# Mutating an antibody Fv against HspR

The target was the MerR-type helix-turn-helix domain of HspR, a putative heat shock protein from Streptomyces coelicolor.

Target sequence: VYVISVAAQLSGLHPQTLRQYDRLGLVSPDRTAGRGRRYSARDIELLRQVQQLSQDEGINLAGIKRIIEL

Starting Fv, numbered sequentially along each chain: VH: QVQLVQSGAEVKKPGSSVKVSCKASGGTSTFRNANWVRQAPGQGLEWMGGISPTYGLANYAQKFQGRVTITADKSTSTAYMELSSLRSEDTAVYYCARKERVGLRTTSGLYVWGQGTTVTVSS VL: QSVLTQPPSASGTPGQRVTISCSGSSSDFEDKLVNWYQQLPGTAPKLLIYDYDERASGVPDRFSGSKSGTSASLAISGLQSEDEADYYCAAHDTVLEISVFGGGIKLTVL

All structures and binding effects here are model predictions, and experiments might show otherwise.

1. The first mutant changed heavy proline 53 to histidine, heavy asparagine 59 to histidine, light aspartate 31 to serine and light tyrosine 52 to phenylalanine. The starting Fv, the first incumbent, had no reliable pose from which to read contacts. The set was predicted to be harmless but no help, and the placement stayed uncertain.

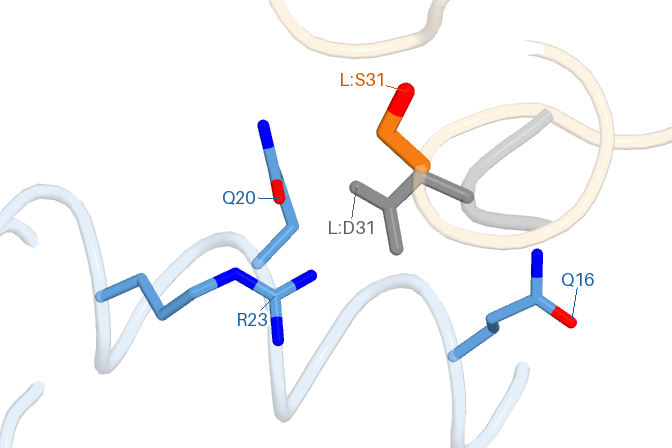
Light aspartate 31 to serine (old side chain gray, new orange), with target Gln16, Gln20 and Arg23 in blue. Here and below, any dashes link polar atoms that lie close in one sampled model; the text counts only contacts that most of the models share.

2. Next came heavy arginine 32 to tyrosine, heavy leucine 57 to isoleucine, heavy lysine 99 to glutamine and light tyrosine 52 to leucine. By the model, this mutant was less likely to bind than the start. No dependable pose emerged to explain why.

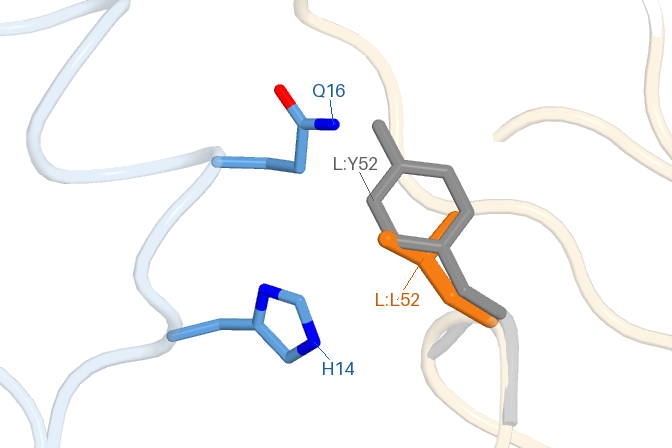
Light tyrosine 52 to leucine near target His14 and Gln16, with the old binder overlaid on the new pose.

3. Heavy threonine 54 went to histidine, light aspartate 31 to histidine and light leucine 33 to threonine. The combination was predicted to be harmful, again without trustworthy contacts to interpret.

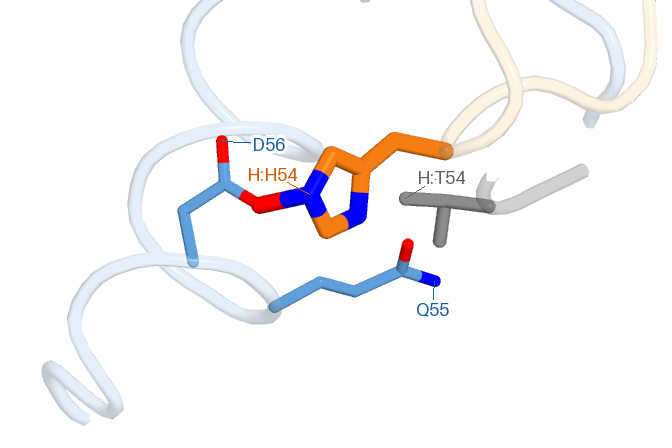
Heavy threonine 54 to histidine near target Gln55 and Asp56, with the old binder overlaid on the new pose.

4. This mutant combined heavy tyrosine 55 to threonine, heavy leucine 104 to glutamine, heavy arginine 105 to leucine and light aspartate 31 to tyrosine. The model judged it less likely to bind and could not place it securely.

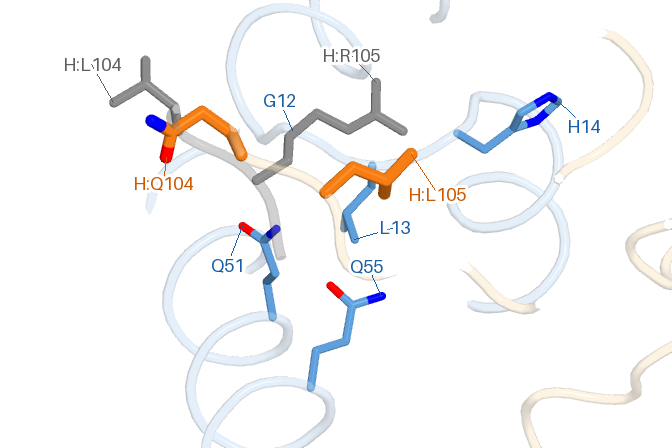
Heavy arginine 105 to leucine and leucine 104 to glutamine, with target Gly12, Leu13 and Gln51.

5. Charges were redistributed by heavy asparagine 33 to lysine, heavy arginine 105 to threonine, light glutamate 30 to lysine and light glutamate 97 to leucine. Predicted binding hardly moved, the pose remained unresolved, and the start stayed the incumbent.

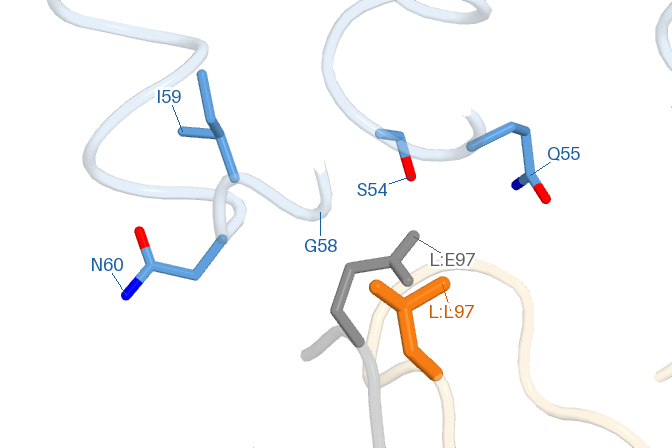
Light glutamate 97 to leucine, with target Ser54, Gly58, Ile59 and Asn60.

6. Heavy serine 52 to valine and heavy threonine 54 to tyrosine enlarged CDR-H2, alongside light glutamate 30 to glutamine. Together they were predicted to be harmful, with a docking too uncertain to suggest a cause.

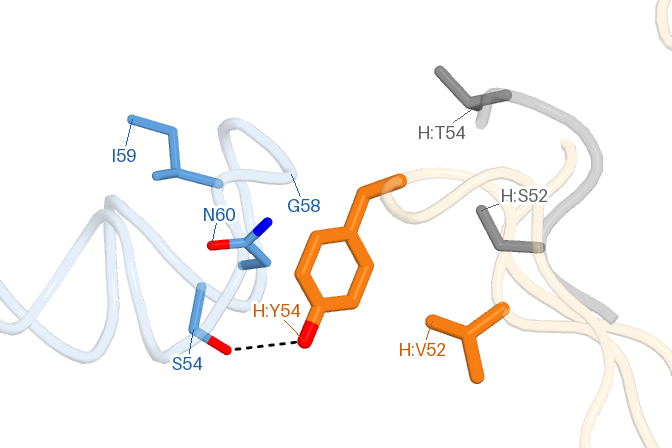
Heavy threonine 54 to tyrosine and serine 52 to valine near target Gly58 and Ile59, with the old binder overlaid on the new pose.

7. In CDR-H3, heavy leucine 104 and arginine 105 both went to phenylalanine, and in CDR-L3, light glutamate 97 went to glutamine. The mutant was more likely to bind, by the model, and became the incumbent. A defined pose appeared, with heavy Phe105 against target Gln9 and Gly12, although heavy Phe104 had no consistent partner. Light Gln97 hydrogen-bonded to the backbone and side chain of target Ser54 and lay along Gly58, Ile59 and Asn60. An amide can donate a hydrogen bond to a carbonyl where glutamate cannot, which may have helped, but no mutation was isolated.

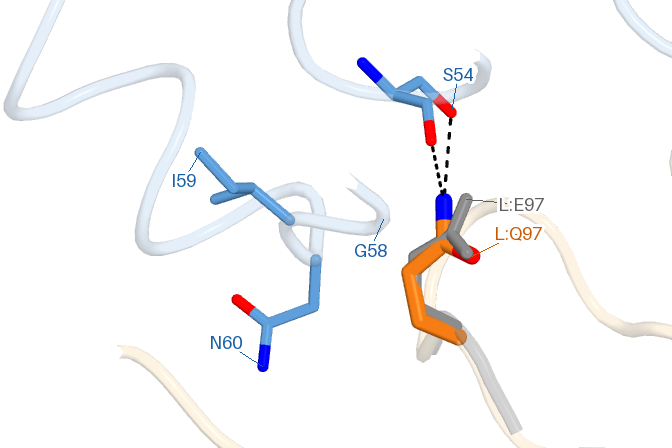
Light glutamate 97 to glutamine, with target Ser54, Gly58, Ile59 and Asn60.

8. On that background came heavy proline 53 to leucine, light lysine 32 to leucine, light glutamine 97 to arginine and light serine 99 to threonine. Only the glutamine had engaged the target steadily, at Ser54 and the following loop. The set was predicted to be very harmful, and the defined pose was lost. Arginine may have been too long for the glutamine's niche.

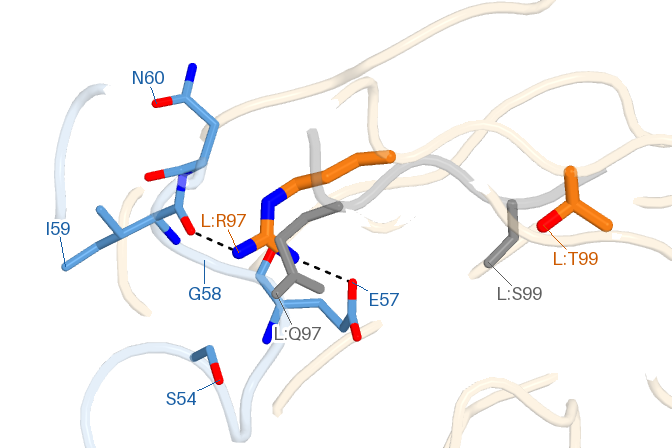
Light glutamine 97 to arginine and serine 99 to threonine, with target Ser54, Gly58 and Asn60.

9. Heavy lysine 99, which grazed target Gln55, went to arginine; light tyrosine 52, resting on target His14 and Gln16, to histidine; and light histidine 92, without a steady partner, to tyrosine. The model found the mutant about as likely to bind, so the incumbent stood. Heavy Arg99 hydrogen-bonded to the target backbone at Ser54 and Gln55, light His52 bonded to Gln16, and light Tyr92 brushed Ser54. Heavy Thr106 lost its packing on target Asp56, perhaps offsetting those gains.

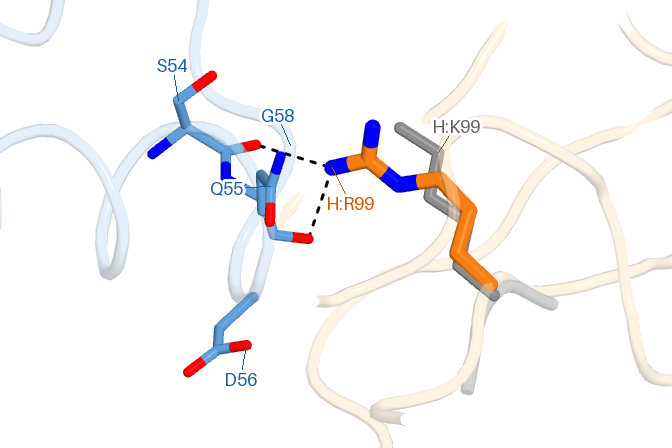
Heavy lysine 99 to arginine, with target Ser54, Gln55 and Asp56.

10. Heavy tyrosine 55 went to phenylalanine, light leucine 33 to tyrosine, and light threonine 94 and valine 95 both to asparagine. Heavy Tyr55 had covered target Leu53, Glu57, Ile59 and Ile67, light Leu33 had met His14, and light Thr94 made only glancing contacts. Light Val95 had sat against target Gln20, Leu24 and Leu61, pairing backbones with Leu61. The mutations were predicted to be harmful, and the pose became unreliable. A polar asparagine plausibly suited those leucines less well than valine did.

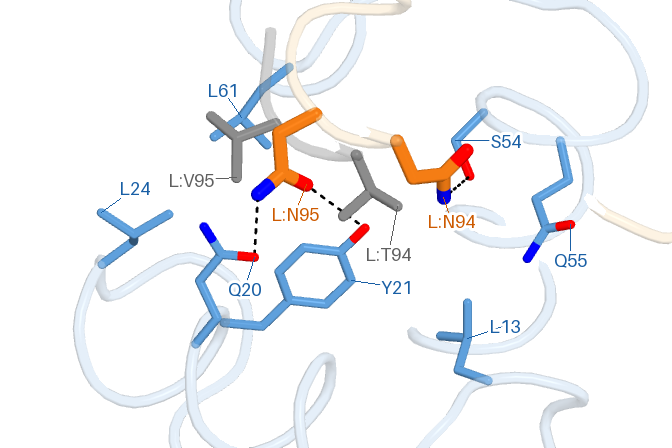
Light valine 95 and threonine 94 to asparagine, with target Gln20, Tyr21, Leu24 and Leu61.

11. The next mutations were heavy arginine 32 to asparagine, heavy asparagine 33 to histidine and light threonine 94 to tyrosine. The arginine had formed a salt bridge with target Asp56 and leaned on Glu57, the asparagine had grazed Asp56, and the threonine had skimmed Thr17, Gln20, Tyr21 and Ser54. Binding became less likely in the model, with no settled pose. Losing the charge pair or crowding light position 94 could account for that.

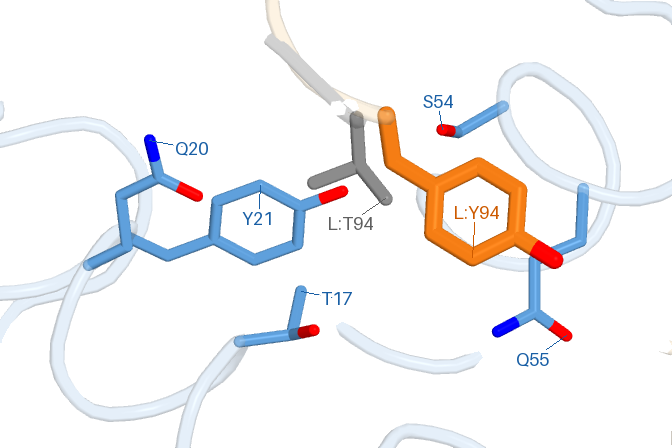
Light threonine 94 to tyrosine, with target Thr17, Gln20, Tyr21 and Ser54.

12. Heavy arginine 32 to asparagine recurred with heavy asparagine 33 to tryptophan, both beside target Asp56, and light glutamine 97 to histidine, beside target Ser54. This set was predicted to be harmful. In a shifted pose, heavy Trp33 bonded to the backbone of target Gln55, while heavy Asn32 found no lasting partner. Light His97 kept the bonds to target Ser54 but left Ile59 and Asn60. The new contacts probably failed to repay the lost salt bridge and packing.

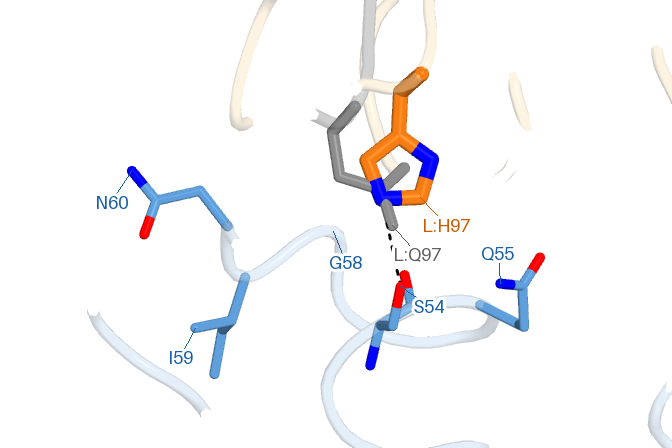
Light glutamine 97 to histidine, with target Ser54, Gly58, Ile59 and Asn60.

13. Heavy lysine 99 to arginine, near target Gln55, and light tyrosine 52 to histidine, at target His14 and Gln16, returned with light lysine 32 to leucine and light threonine 94 to valine. Light Lys32 had lacked steady contacts, and light Thr94 had only faint ones. The mutant was far more likely to bind, by the model, and became the incumbent. Heavy Arg99 and light His52 bonded as in mutant 9, the backbones of light Asp31 and Leu32 reached target Gln16, and light Glu30 paired with target Arg23. Light Val94 still made only faint contact. Since mutant 9 was neutral, the leucine or valine may have mattered, perhaps by seating the light-chain loops better.

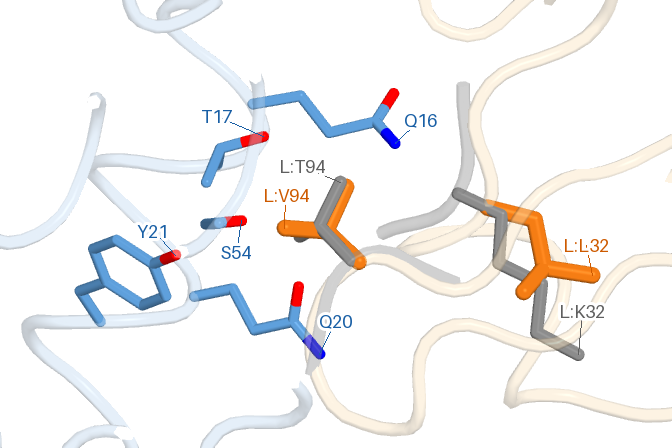
Light threonine 94 to valine and lysine 32 to leucine, with target Gln16, Thr17 and Tyr21.

14. Heavy proline 53, just reaching target Glu57, went to isoleucine, with light alanine 56 to proline and light histidine 92 to tyrosine, neither previously in steady contact. The trio was predicted to be slightly helpful and was carried forward. Light Tyr92 hydrogen-bonded to target Gln55, while the other two gained no contacts. Heavy Arg32 packed against target Glu57, and light Glu30 lost its salt bridge. The tyrosine's longer reach is a plausible, unproven source of the gain.

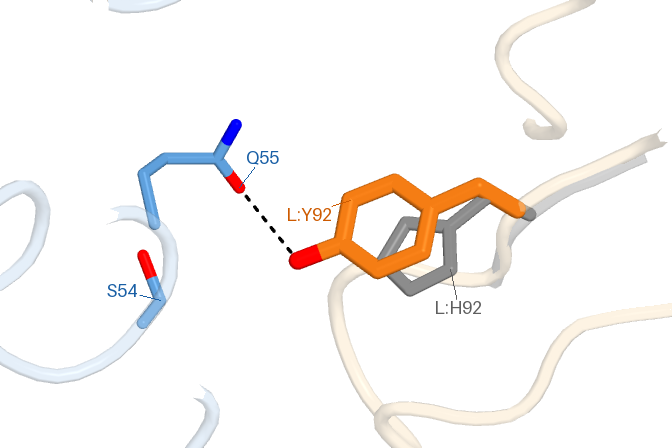
Light histidine 92 to tyrosine, with target Ser54 and Gln55.

15. Heavy phenylalanine 104 reverted to leucine, heavy phenylalanine 105 to arginine and light glutamine 97 to glutamate. The first had bonded through its backbone to target Arg48, the second had covered Gln9, Gly12 and Leu13, and the third had held the Ser54 backbone. The model made this mutant far less likely to bind and no longer placed it reliably. The later mutations apparently depended on this trio, though its members' shares remained unknown.

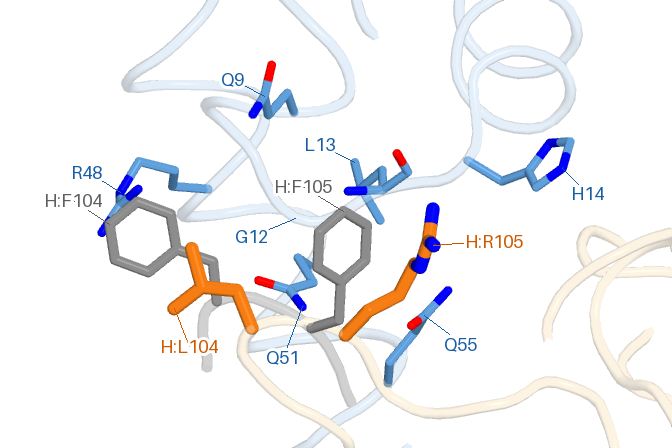
Heavy phenylalanine 105 to arginine and phenylalanine 104 to leucine, with target Gln9, Gly12, Leu13 and Arg48.

16. Heavy phenylalanine 105 to glycine removed the ring lying on target Gln9, Gly12 and Leu13, while light leucine 96 to glycine and light glutamine 97 to asparagine shortened side chains touching target Asn60. The trimming was predicted to be harmful. Both glycines merely brushed the target, and light Asn97 bonded to the backbone of target Gly58 instead of Ser54. Heavy Asn59 lost its hydrogen bonds, and heavy Arg32 moved its salt bridge to target Glu57. Reduced packing and reach seem likely causes.

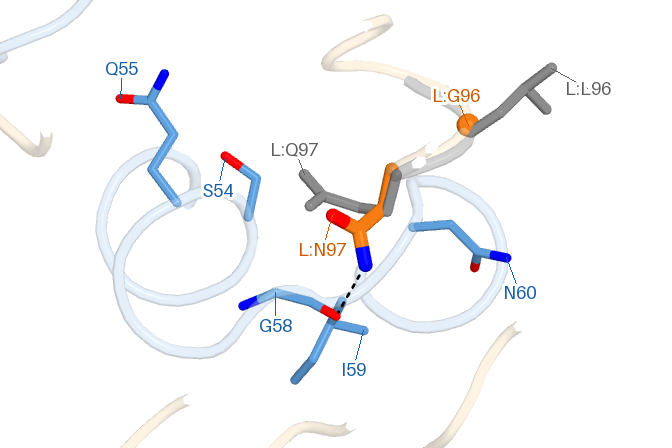
Light glutamine 97 to asparagine and leucine 96 to glycine, with target Ser54, Gly58 and Asn60.

17. Heavy serine 52 went to tyrosine, heavy phenylalanine 104 to serine and light histidine 52 to threonine. These residues had hydrogen-bonded to target Glu57, Arg48 and Gln16, respectively. By the model, binding was far less likely. Heavy Tyr52 lay against target Glu57 without bonding, heavy Ser104 engaged Gln9 and Gly12 instead of Arg48, and light Thr52 scarcely reached Gln16. Heavy Arg32 also lost its salt bridge, so the bulky tyrosine may have disturbed the fit around the acidic pair.

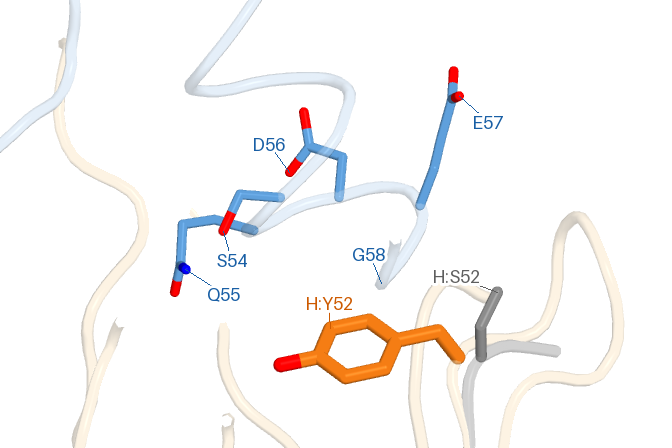
Heavy serine 52 to tyrosine near target Gln55, Glu57 and Gly58, with the old binder overlaid on the new pose.

18. Heavy arginine 101 went to tryptophan, light tyrosine 92 to asparagine and light glutamine 97 to threonine. The arginine had paired with target Asp56 while sitting near the like-charged Arg48; the others had bonded to target Gln55 and the Ser54 backbone. The set was predicted to be very harmful, leaving no credible pose. Any relief of repulsion was probably outweighed by losing those polar contacts.

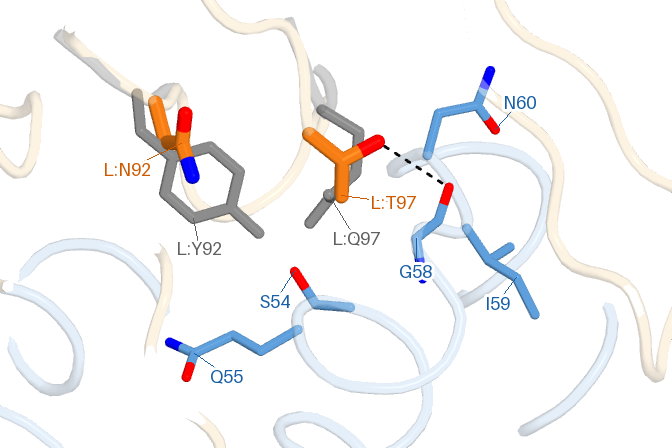
Light glutamine 97 to threonine and tyrosine 92 to asparagine, with target Ser54, Gln55 and Gly58.

The best design was mutant 14, predicted to be far more likely to bind than the start. It carried heavy Ile53, Arg99, Phe104 and Phe105, and light Leu32, His52, Pro56, Tyr92, Val94 and Gln97.

Final Fv: VH: QVQLVQSGAEVKKPGSSVKVSCKASGGTSTFRNANWVRQAPGQGLEWMGGISITYGLANYAQKFQGRVTITADKSTSTAYMELSSLRSEDTAVYYCARRERVGFFTTSGLYVWGQGTTVTVSS VL: QSVLTQPPSASGTPGQRVTISCSGSSSDFEDLLVNWYQQLPGTAPKLLIYDHDERPSGVPDRFSGSKSGTSASLAISGLQSEDEADYYCAAYDVVLQISVFGGGIKLTVL

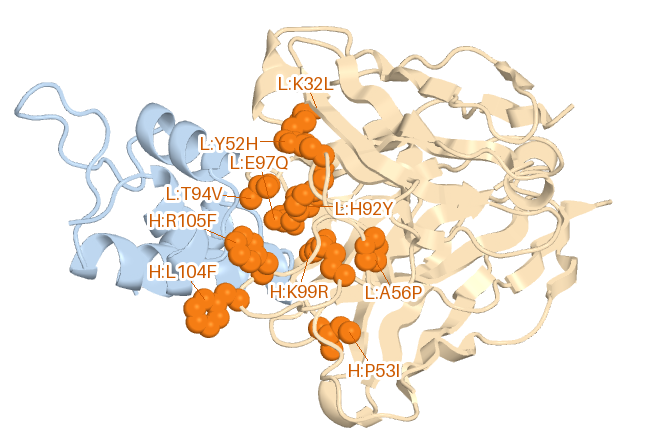
The final complex, with the target pale blue, the binder pale orange and side chains differing from the start as orange spheres.

The predictions favor a binder that surrounds the target from Ser54 to Leu61. Arginines at heavy 32 and 101 pair with target Asp56, and small hydroxyl side chains at heavy 52 and 54 bond to Glu57. Long hydrogen-bond donors, light Gln97 and heavy Arg99, reach the target backbone, while light Tyr92 meets Gln55. Hydrophobic packing comes from heavy Tyr55 on target Leu53, Ile59 and Ile67, light Val95 on Leu61, and heavy Phe105 over Gly12 and Leu13. The CDR-L1 backbone and light His52 hold target Gln16.

The predictions disfavor replacing glutamine at light 97 with a charged or shorter residue, removing the arginines that face target Asp56, adding bulk at heavy 52 or light 94, making light 95 polar, and losing the ring at heavy 105. Each of these preferences is inferred from mutations made in groups.